# Side-chain choices in a minibinder for 3-aminobutyryl-CoA ammonia-lyase

The target is 3-aminobutyryl-CoA ammonia-lyase from Actinoplanes.

Target sequence: MITVTHRRYVPYAHAHYAGNLVDGAYSLGLFGDVATEICIRLDGDEGLFASYDDVQFKAPVRAGDVLEISGTVTKTGTRSRKIAFEVRVVCRGTGGSAAEVLPEPIVATTAVGTVVVPAKP

Starting binder sequence: GYPYKVTMVLLGLSPEERAKARAALDRALRVLRAYGYSEDQIKSVLLEGFKRDGKLVVNVNFRVFDEKEKEDYVLIVTIRPDGSISSELYPLR

Folding the sequences together gives this model.
């Protein structure tokens, strides 16, 4: 079972609403990046992100957050890989330039997606 | 809305580019019908808009139940800046 984890600081350029909220689609873009690395490691190909089976927005993501983004392969087909994704907020601003490492990560977004890869010769 | 889930990923696009990307769904549905699928076979749609060399590309991915093969496939429809369309069908097995 393969798991890939990325870590990202969310730039303030992505703030979209009051409270520095970031569009939920930002997390989906990050899942795409994780999926690409999974495909490279397993298949030697960047792959194609094919579909989402489930997407759950559980808590907000804000500019200034530090995120961990994980993808775990849960099913491997001949040309497909099913991946369970999670975004966790691990650091968050507390005002001005002050911030903290959260005592427990906040799970912000989960998803299940499918990628496809070329058939092997 | 739609009788199926539509997920749209349109980050980094202007309002005009977002509107063009959303409009691509209708064009992509015509391609789906040309493959012989009806809308009631669609389980989900992923629409992604992104820029390649500064120009908008849209992928519309239909997860469908293929009645002939009795399993799910994904039809990926790509709409390029020059208006050209390509498509490819992938089994999910």
């Amino acid at each position: 079972m393969i798991t890939v984890t990325h870590r990202r600081y969310v730039p303030y350029a992505h703030a979209h609403y009051a409270g520095n909220l970031v569009d939920g689609a930002y997390s989906l873009g990050l899942f795409g990046d994780v999926a690409t690395e999974i495909c490279i490691r397993l298949d030697g190909d960047e792959g194609l992100f094919a579909s989402y089976d489930d997407v759950q927005f559980k808590a907000p993501v804000r500019a200034g957050d530090v995120l961990e983004i994980s993808g775990t392969v849960t099913k491997t087909g001949t040309r497909s890989r099913k991946i369970a994704f999670e975004v966790r907020v691990v650091c968050r601003g507390t005002g001005g330039s002050a911030a903290e490492v959260l005592p427990e990560p906040i799970v912000a977004t989960t998803a299940v997606g499918t990628v496809v890869v070329p058939a092997k010769p | 809305g739609y009788p199926y889930k539509v997920t749209m990923v349109l980050l980094g696009l202007s309002p005009e580019e977002r509107a063009k990307a959303r409009a691509a769904l209708d064009r992509a549905l015509r391609v789906l019908r040309a493959y012989g699928y009806s809308e009631d076979q669609i389980k989900s749609v992923l629409l992604e808009g992104f820029k390649r060399d500064g120009k908008l590309v849209v992928n519309v991915n239909f997860r469908v139940f293929d009645e002939k093969e009795k399993e799910d496939y994904v039809l990926i429809v790509t709409i390029r800046p020059d208006g050209s369309i390509s498509s490819e069908l992938y089994p999910l097995r």

Every structure and every effect on binding described here is predicted by computation rather than measured.

## The binder's tail and central strands

What does R93D do at the end of the binder, where Arg93 makes backbone-to-backbone hydrogen bonds with target Thr78 and Arg79?

Prediction: The variant is predicted to bind better than the start and becomes the best design so far. Asp93 rests against target Gly77 and Thr78, hydrogen bonding to both the backbone and the side chain of the threonine. With target Arg79 in the same loop, a negative charge probably suits this spot better than a positive one.

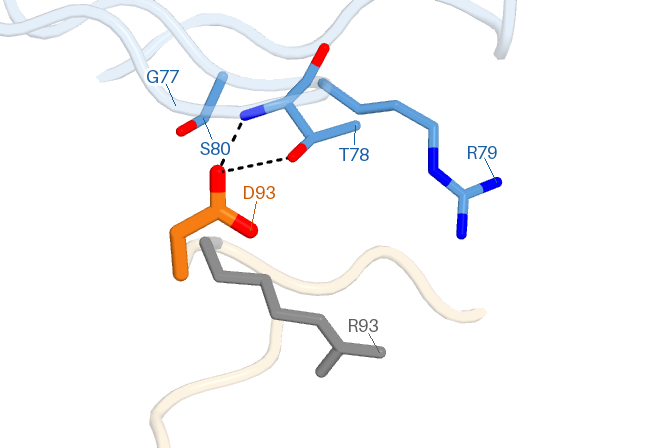
R93D beside target Gly77, Thr78, Arg79 and Ser80, with the old side chain in gray, the new one in orange and target residues in blue. Here and below, any dashes link polar atoms that lie close in one sampled model; the text goes by what most predictions agree on, which may be fewer bonds.

How does R63K/I76F fare? Binder Arg63 lies against target Ser51, hydrogen bonds to it and forms a salt bridge with target Asp53, while binder Ile76 touches target Leu48.

Prediction: This pair is predicted to bind better, and both changes are carried forward. Lys63 gives up the hydrogen bond but keeps the other contacts, and Phe76 spreads across target Leu48, Ala50 and Val116. Elsewhere, binder Arg18 gains a salt bridge with target Asp23, Asp93 gains backbone bonds to target Thr78 and Arg79, and binder Leu92 loses its backbone bond to target Ser80. Wider coverage of a nonpolar patch is a plausible reason, though this trial alone cannot separate the changes.

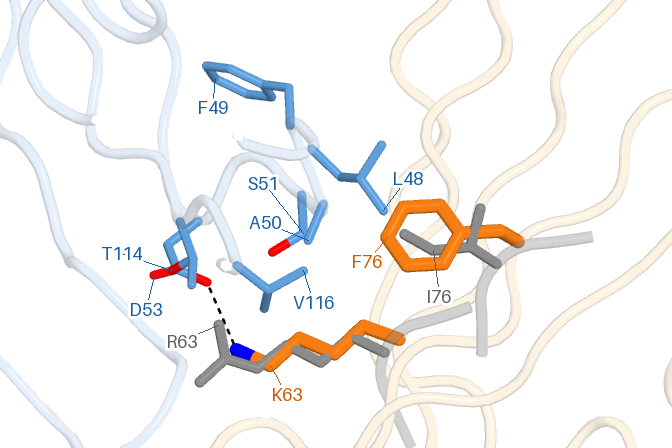
R63K/I76F with target residues including Leu48, Ala50, Ser51, Asp53 and Val116.

Binder Leu92 only brushes target Ala50, Ser80, Thr114 and Val116. What follows from L92H?

Prediction: With histidine, the design is predicted to bind worse, so leucine stays. His92 hydrogen bonds to target Ser51 and touches target Thr114. However, binder Lys63 no longer rests on that serine, and binder Asp93 loses its backbone bonds to target Thr78 and Arg79. The new bond seems to come at its neighbors' expense.

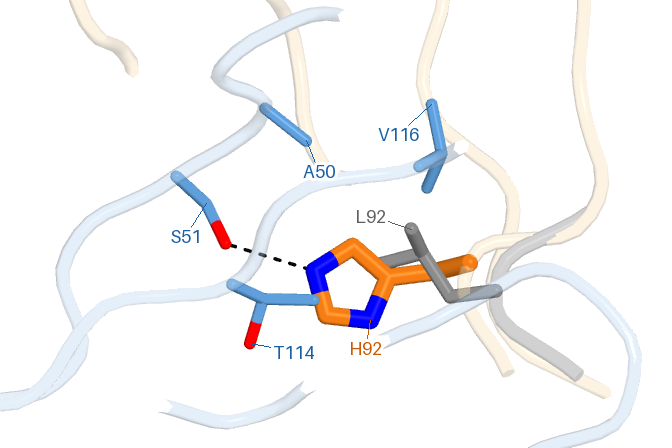
L92H near target Ala50, Ser51, Thr114 and Val116.

What about L10Q/K63L? Binder Leu10 grazes target Ala25 from a loop, and Lys63 contacts target Ser51 while pairing with target Asp53.

Prediction: The variant is predicted to bind far worse, and neither change is kept. Gln10 remains peripheral, while Leu63 hardly reaches target Ser51 and cannot form a salt bridge. Binder Asn61 loses its hydrogen bond to the backbone of target Ala50, and the tail's backbone bonds to target Thr78 and Arg79 go too. The missing charge pair is the likeliest cause, although Gln10 may contribute.

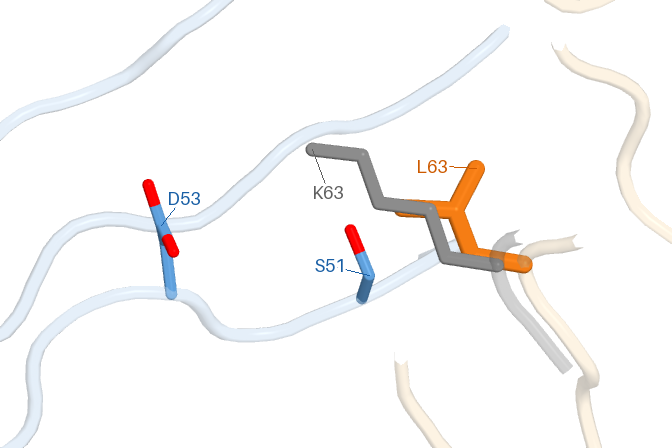
K63L opposite target Ser51 and Asp53.

## The binder's first strand and the loop before it

Binder Lys5 sits at the fringe of target Asp53, Asp54 and Val55, and binder Val9 leans on target Leu28. Which way does K5P/V9R move the design?

Prediction: It is predicted to bind worse and is set aside. Pro5 has no lasting contact with the target. Arg9 lies against target Leu28 and Tyr52, hydrogen bonding to the leucine's backbone and to the tyrosine. Those bonds may not repay the cost of partly burying a charge, or the loss may come from replacing the lysine.

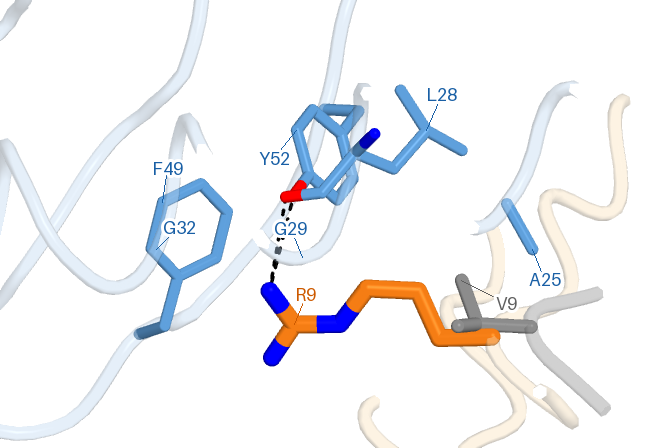
V9R among target residues including Ala25, Leu28, Phe49 and Tyr52.

And K5E alone, replacing that same lysine at the edge of target Asp53, Asp54 and Val55?

Prediction: The glutamate variant is also predicted to bind worse, so Lys5 remains. Like proline, Glu5 holds no steady contact. Both results fit the idea that a positive charge helps near the target's aspartates, since charges can attract without close packing.

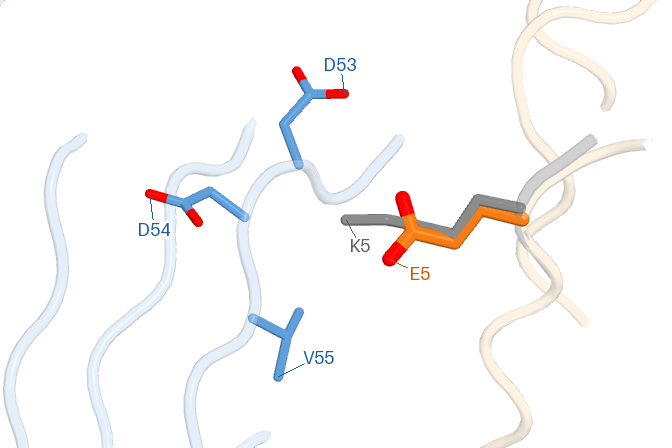
K5E near target Asp53, Asp54 and Val55.

## The face of the binder's sheet and the nearby helix

Binder Phe76 covers target Leu48, Ala50 and Val116. What happens with F76I, which restores the starting residue while leaving binder Lys63 in place?

Prediction: The reverted design is predicted to bind worse, and Phe76 is retained. Ile76 reaches only target Leu48. Binder Leu92 regains its backbone bond to target Ser80, but binder Arg18 parts from target Asp23, and binder Asp93 loses its salt bridge and backbone bond to target Arg79. This isolates a benefit of the phenylalanine, probably its broader nonpolar coverage.

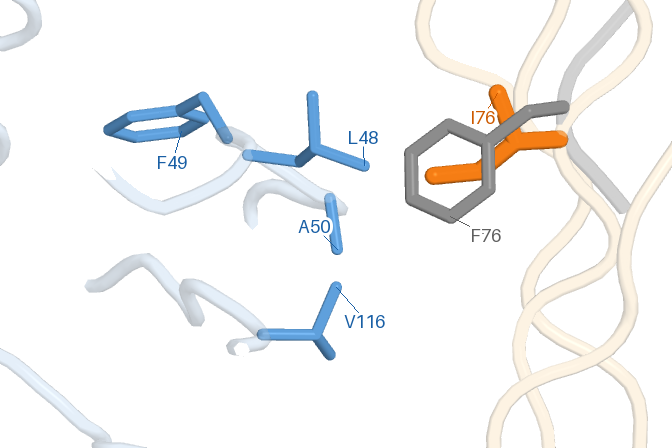
F76I against target Leu48, Phe49, Ala50 and Val116.

What should we expect from V9A/L46P, given that binder Val9 touches target Leu28 and binder Leu46 nestles against target Phe49 and Tyr52?

Prediction: Far worse binding is predicted, and the pair is dropped. The binder cannot be placed reliably on the target, so there are no new contacts to read. Alanine offers less nonpolar surface, and proline lacks the backbone NH that strands use for pairing. Either could be responsible.

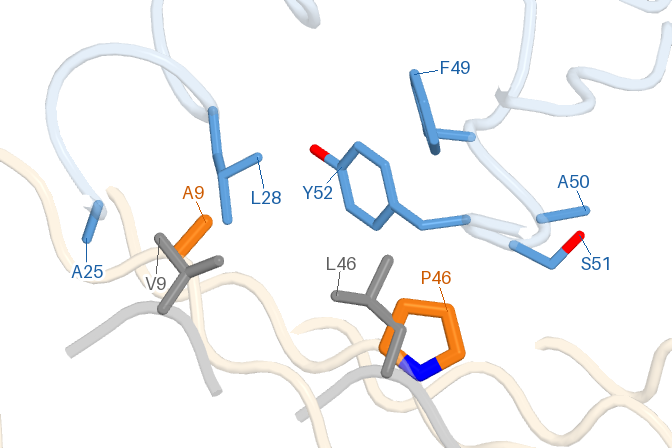
V9A/L46P with target residues including Leu28, Phe49 and Tyr52.

Arg18, on the binder's helix, forms a salt bridge with target Asp23, while Ser44, on its second strand, skims target Ser51 and Tyr52. Where does R18E/S44F lead?

Prediction: This variant is predicted to bind far worse and is discarded. Again, no dependable arrangement of the complex emerges. Glu18 might repel the target's aspartate and Phe44 might crowd the target's strand, but their effects cannot be told apart here.

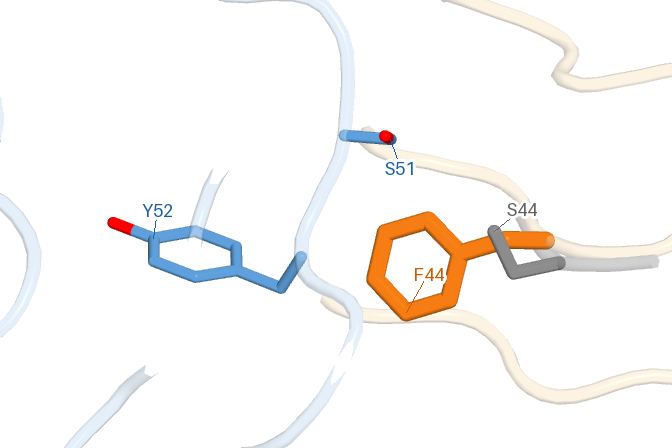
S44F beside target Ser51 and Tyr52.

How does the design respond to Y90M, on the binder's fifth strand, where Tyr90 lies against target Leu48 and Pro118?

Prediction: It is predicted to bind worse, so tyrosine stays. Met90 makes only glancing contact with target Leu48 and Val116, and binder Asp93 loses its backbone bonds to target Thr78 and Arg79. A rigid ring may both cover this surface and position the tail better than a flexible chain does.

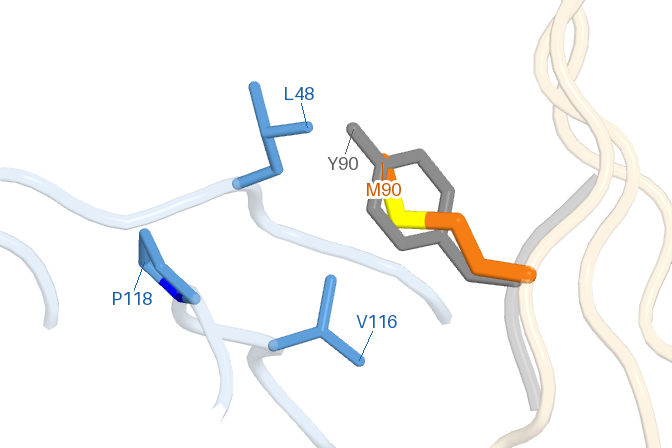
Y90M near target Leu48, Val116 and Pro118.

Val74, on the binder's fourth strand, sits against target Ala50. What comes of V74F?

Prediction: The design is predicted to bind far worse, and the change is rejected. Phe74 touches target Ala50, Thr114 and Val116, and binder Asp93 gains a bond to the backbone of target Thr78. Yet binder Arg18 loses its salt bridge, binder Asn61 its bond to target Ala50, and binder Lys63 its contact with target Ser51. The ring probably props the surfaces apart.

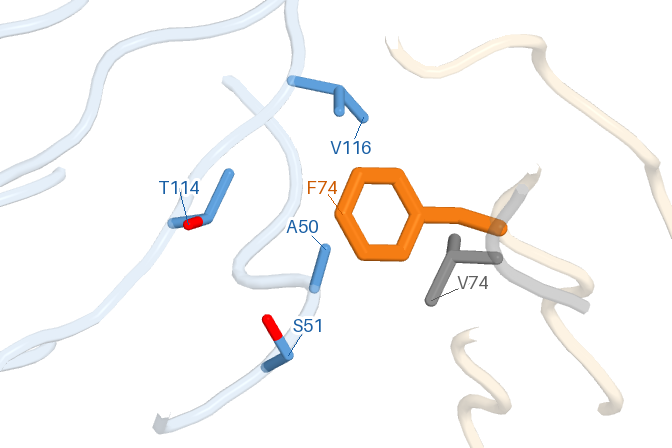
V74F facing target Ala50, Ser51, Thr114 and Val116.

What if the same valine, resting on target Ala50, shrinks through V74A?

Prediction: Alanine is predicted to bind worse than valine, which remains. Ala74 scarcely reaches target Ala50. Binder Phe76 picks up target Phe49, but binder Arg18 and Asn61 lose the same interactions as in the previous trial. Together, these trials suggest a space that is about the size of valine.

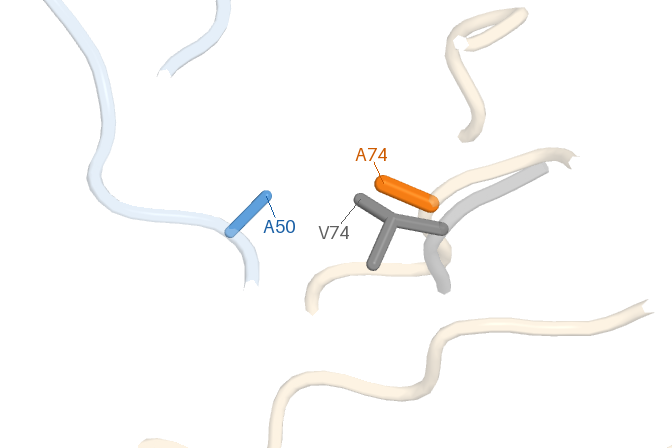
V74A opposite target Ala50.

## Around the target's Arg79 loop and Ala50 strand

In the best design so far, binder Asp93 bonds through its backbone to target Thr78, Arg79 and Ser80, and forms a salt bridge with that arginine. What does D93Q do?

Prediction: The neutral amide is predicted to bind worse, so Asp93 is kept. Gln93 retains backbone bonds to target Thr78 and Arg79, and binder Leu92 takes over bonding to target Ser80, but the salt bridge is gone. Aspartate's advantage over both arginine and glutamine points to its negative charge.

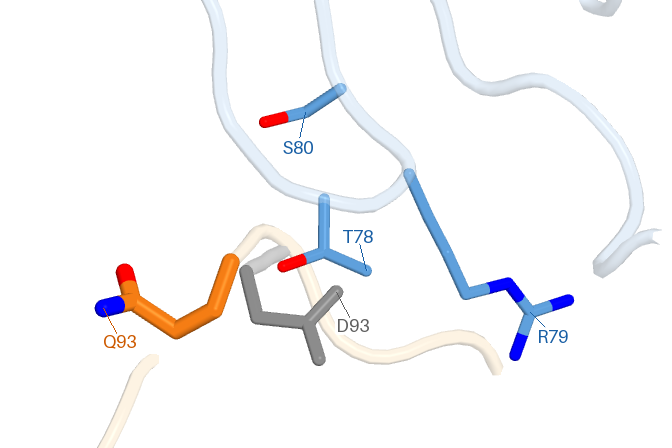
D93Q beside target Thr78, Arg79 and Ser80.

Binder Ser44 has only faint contact with target Ser51 and Tyr52. How does S44N turn out?

Prediction: The variant is predicted to bind better and becomes the best design so far. Asn44 hydrogen bonds to the backbone of target Tyr52 and to target Asp53. Its amide apparently reaches polar partners that the shorter serine misses.

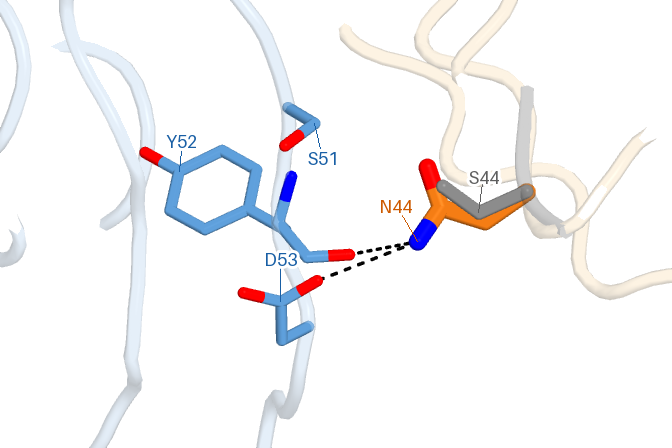
S44N alongside target Ser51, Tyr52 and Asp53.

With binder Asn44 now bonded to target Asp53 and the backbone of target Tyr52, what is the effect of N44F?

Prediction: Binding is predicted to be far worse, and asparagine stays. As with the earlier Phe44 variant, the binder finds no reliable placement, this time with its Arg18 intact. The ring cannot replace the amide's hydrogen bonds and is probably too bulky here.

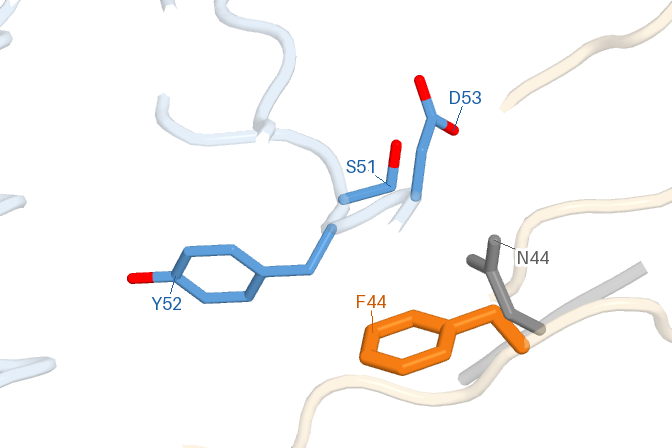
N44F alongside target Ser51, Tyr52 and Asp53.

What does V74T/L92A bring? Binder Val74 contacts target Ala50, and binder Leu92 lightly touches target Ala50, Ser80, Thr114 and Val116.

Prediction: The pair is predicted to bind far worse and is not adopted. Thr74 still meets target Ala50, while Ala92 only grazes target Ser80 and Thr114. Binder Lys63 leaves target Ser51, and binder Asp93 loses its backbone bonds to target Thr78 and Arg79. A hydroxyl in a nonpolar space, a less supported tail, or both could explain the result.

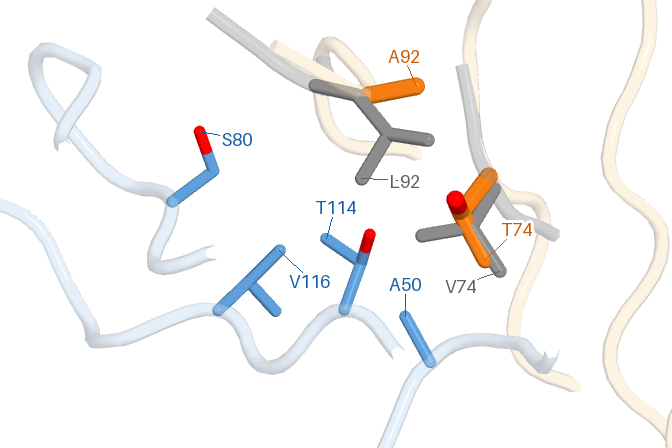
V74T/L92A near target Ala50, Ser80, Thr114 and Val116.

## The whole interface

The best design overall carries S44N/R63K/I76F/R93D. It is predicted to bind far better than the start, and its interface is modelled with confidence.

Final binder sequence: GYPYKVTMVLLGLSPEERAKARAALDRALRVLRAYGYSEDQIKNVLLEGFKRDGKLVVNVNFKVFDEKEKEDYVLFVTIRPDGSISSELYPLD

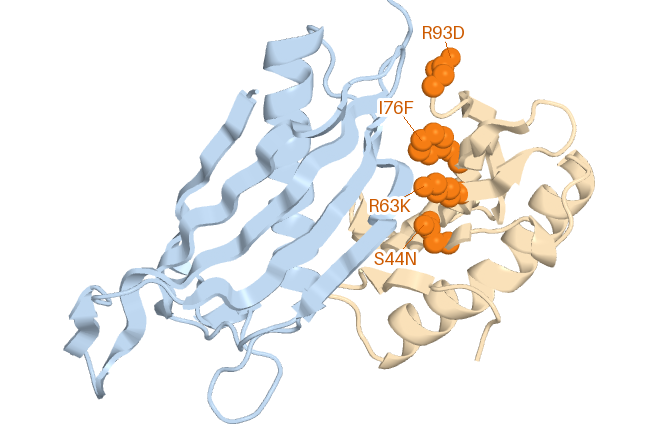
The whole final complex, with the target in pale blue, the binder in pale orange and side chains that differ from the start as orange spheres.

The predictions favor fitted nonpolar side chains over target Leu48, Ala50 and Val116: aromatic rings at binder positions 76 and 90, with valine at 74. The best design also keeps its Val9, Leu11 and Leu46 against the target's helix and aromatic residues, although no trial changes any of them alone.

Around these contacts, the predictions favor matched polar groups. Binder Asn44 and Lys63 engage target Asp53, with binder Lys5 nearby, and binder Asp93 pairs with target Arg79. Binder Asn61 bonds to the backbone of target Phe49 and Ala50, and binder Arg18 pairs with target Asp23, though their separate contributions are untested.

On the binder, the predictions argue against phenylalanine at 44 or 74, alanine at 74, glutamate at 5 and histidine at 92. Paired changes also caution against proline in the second strand and against removing the positive charge at 63. An added contact appears to help only when the rest of the interface stays well seated.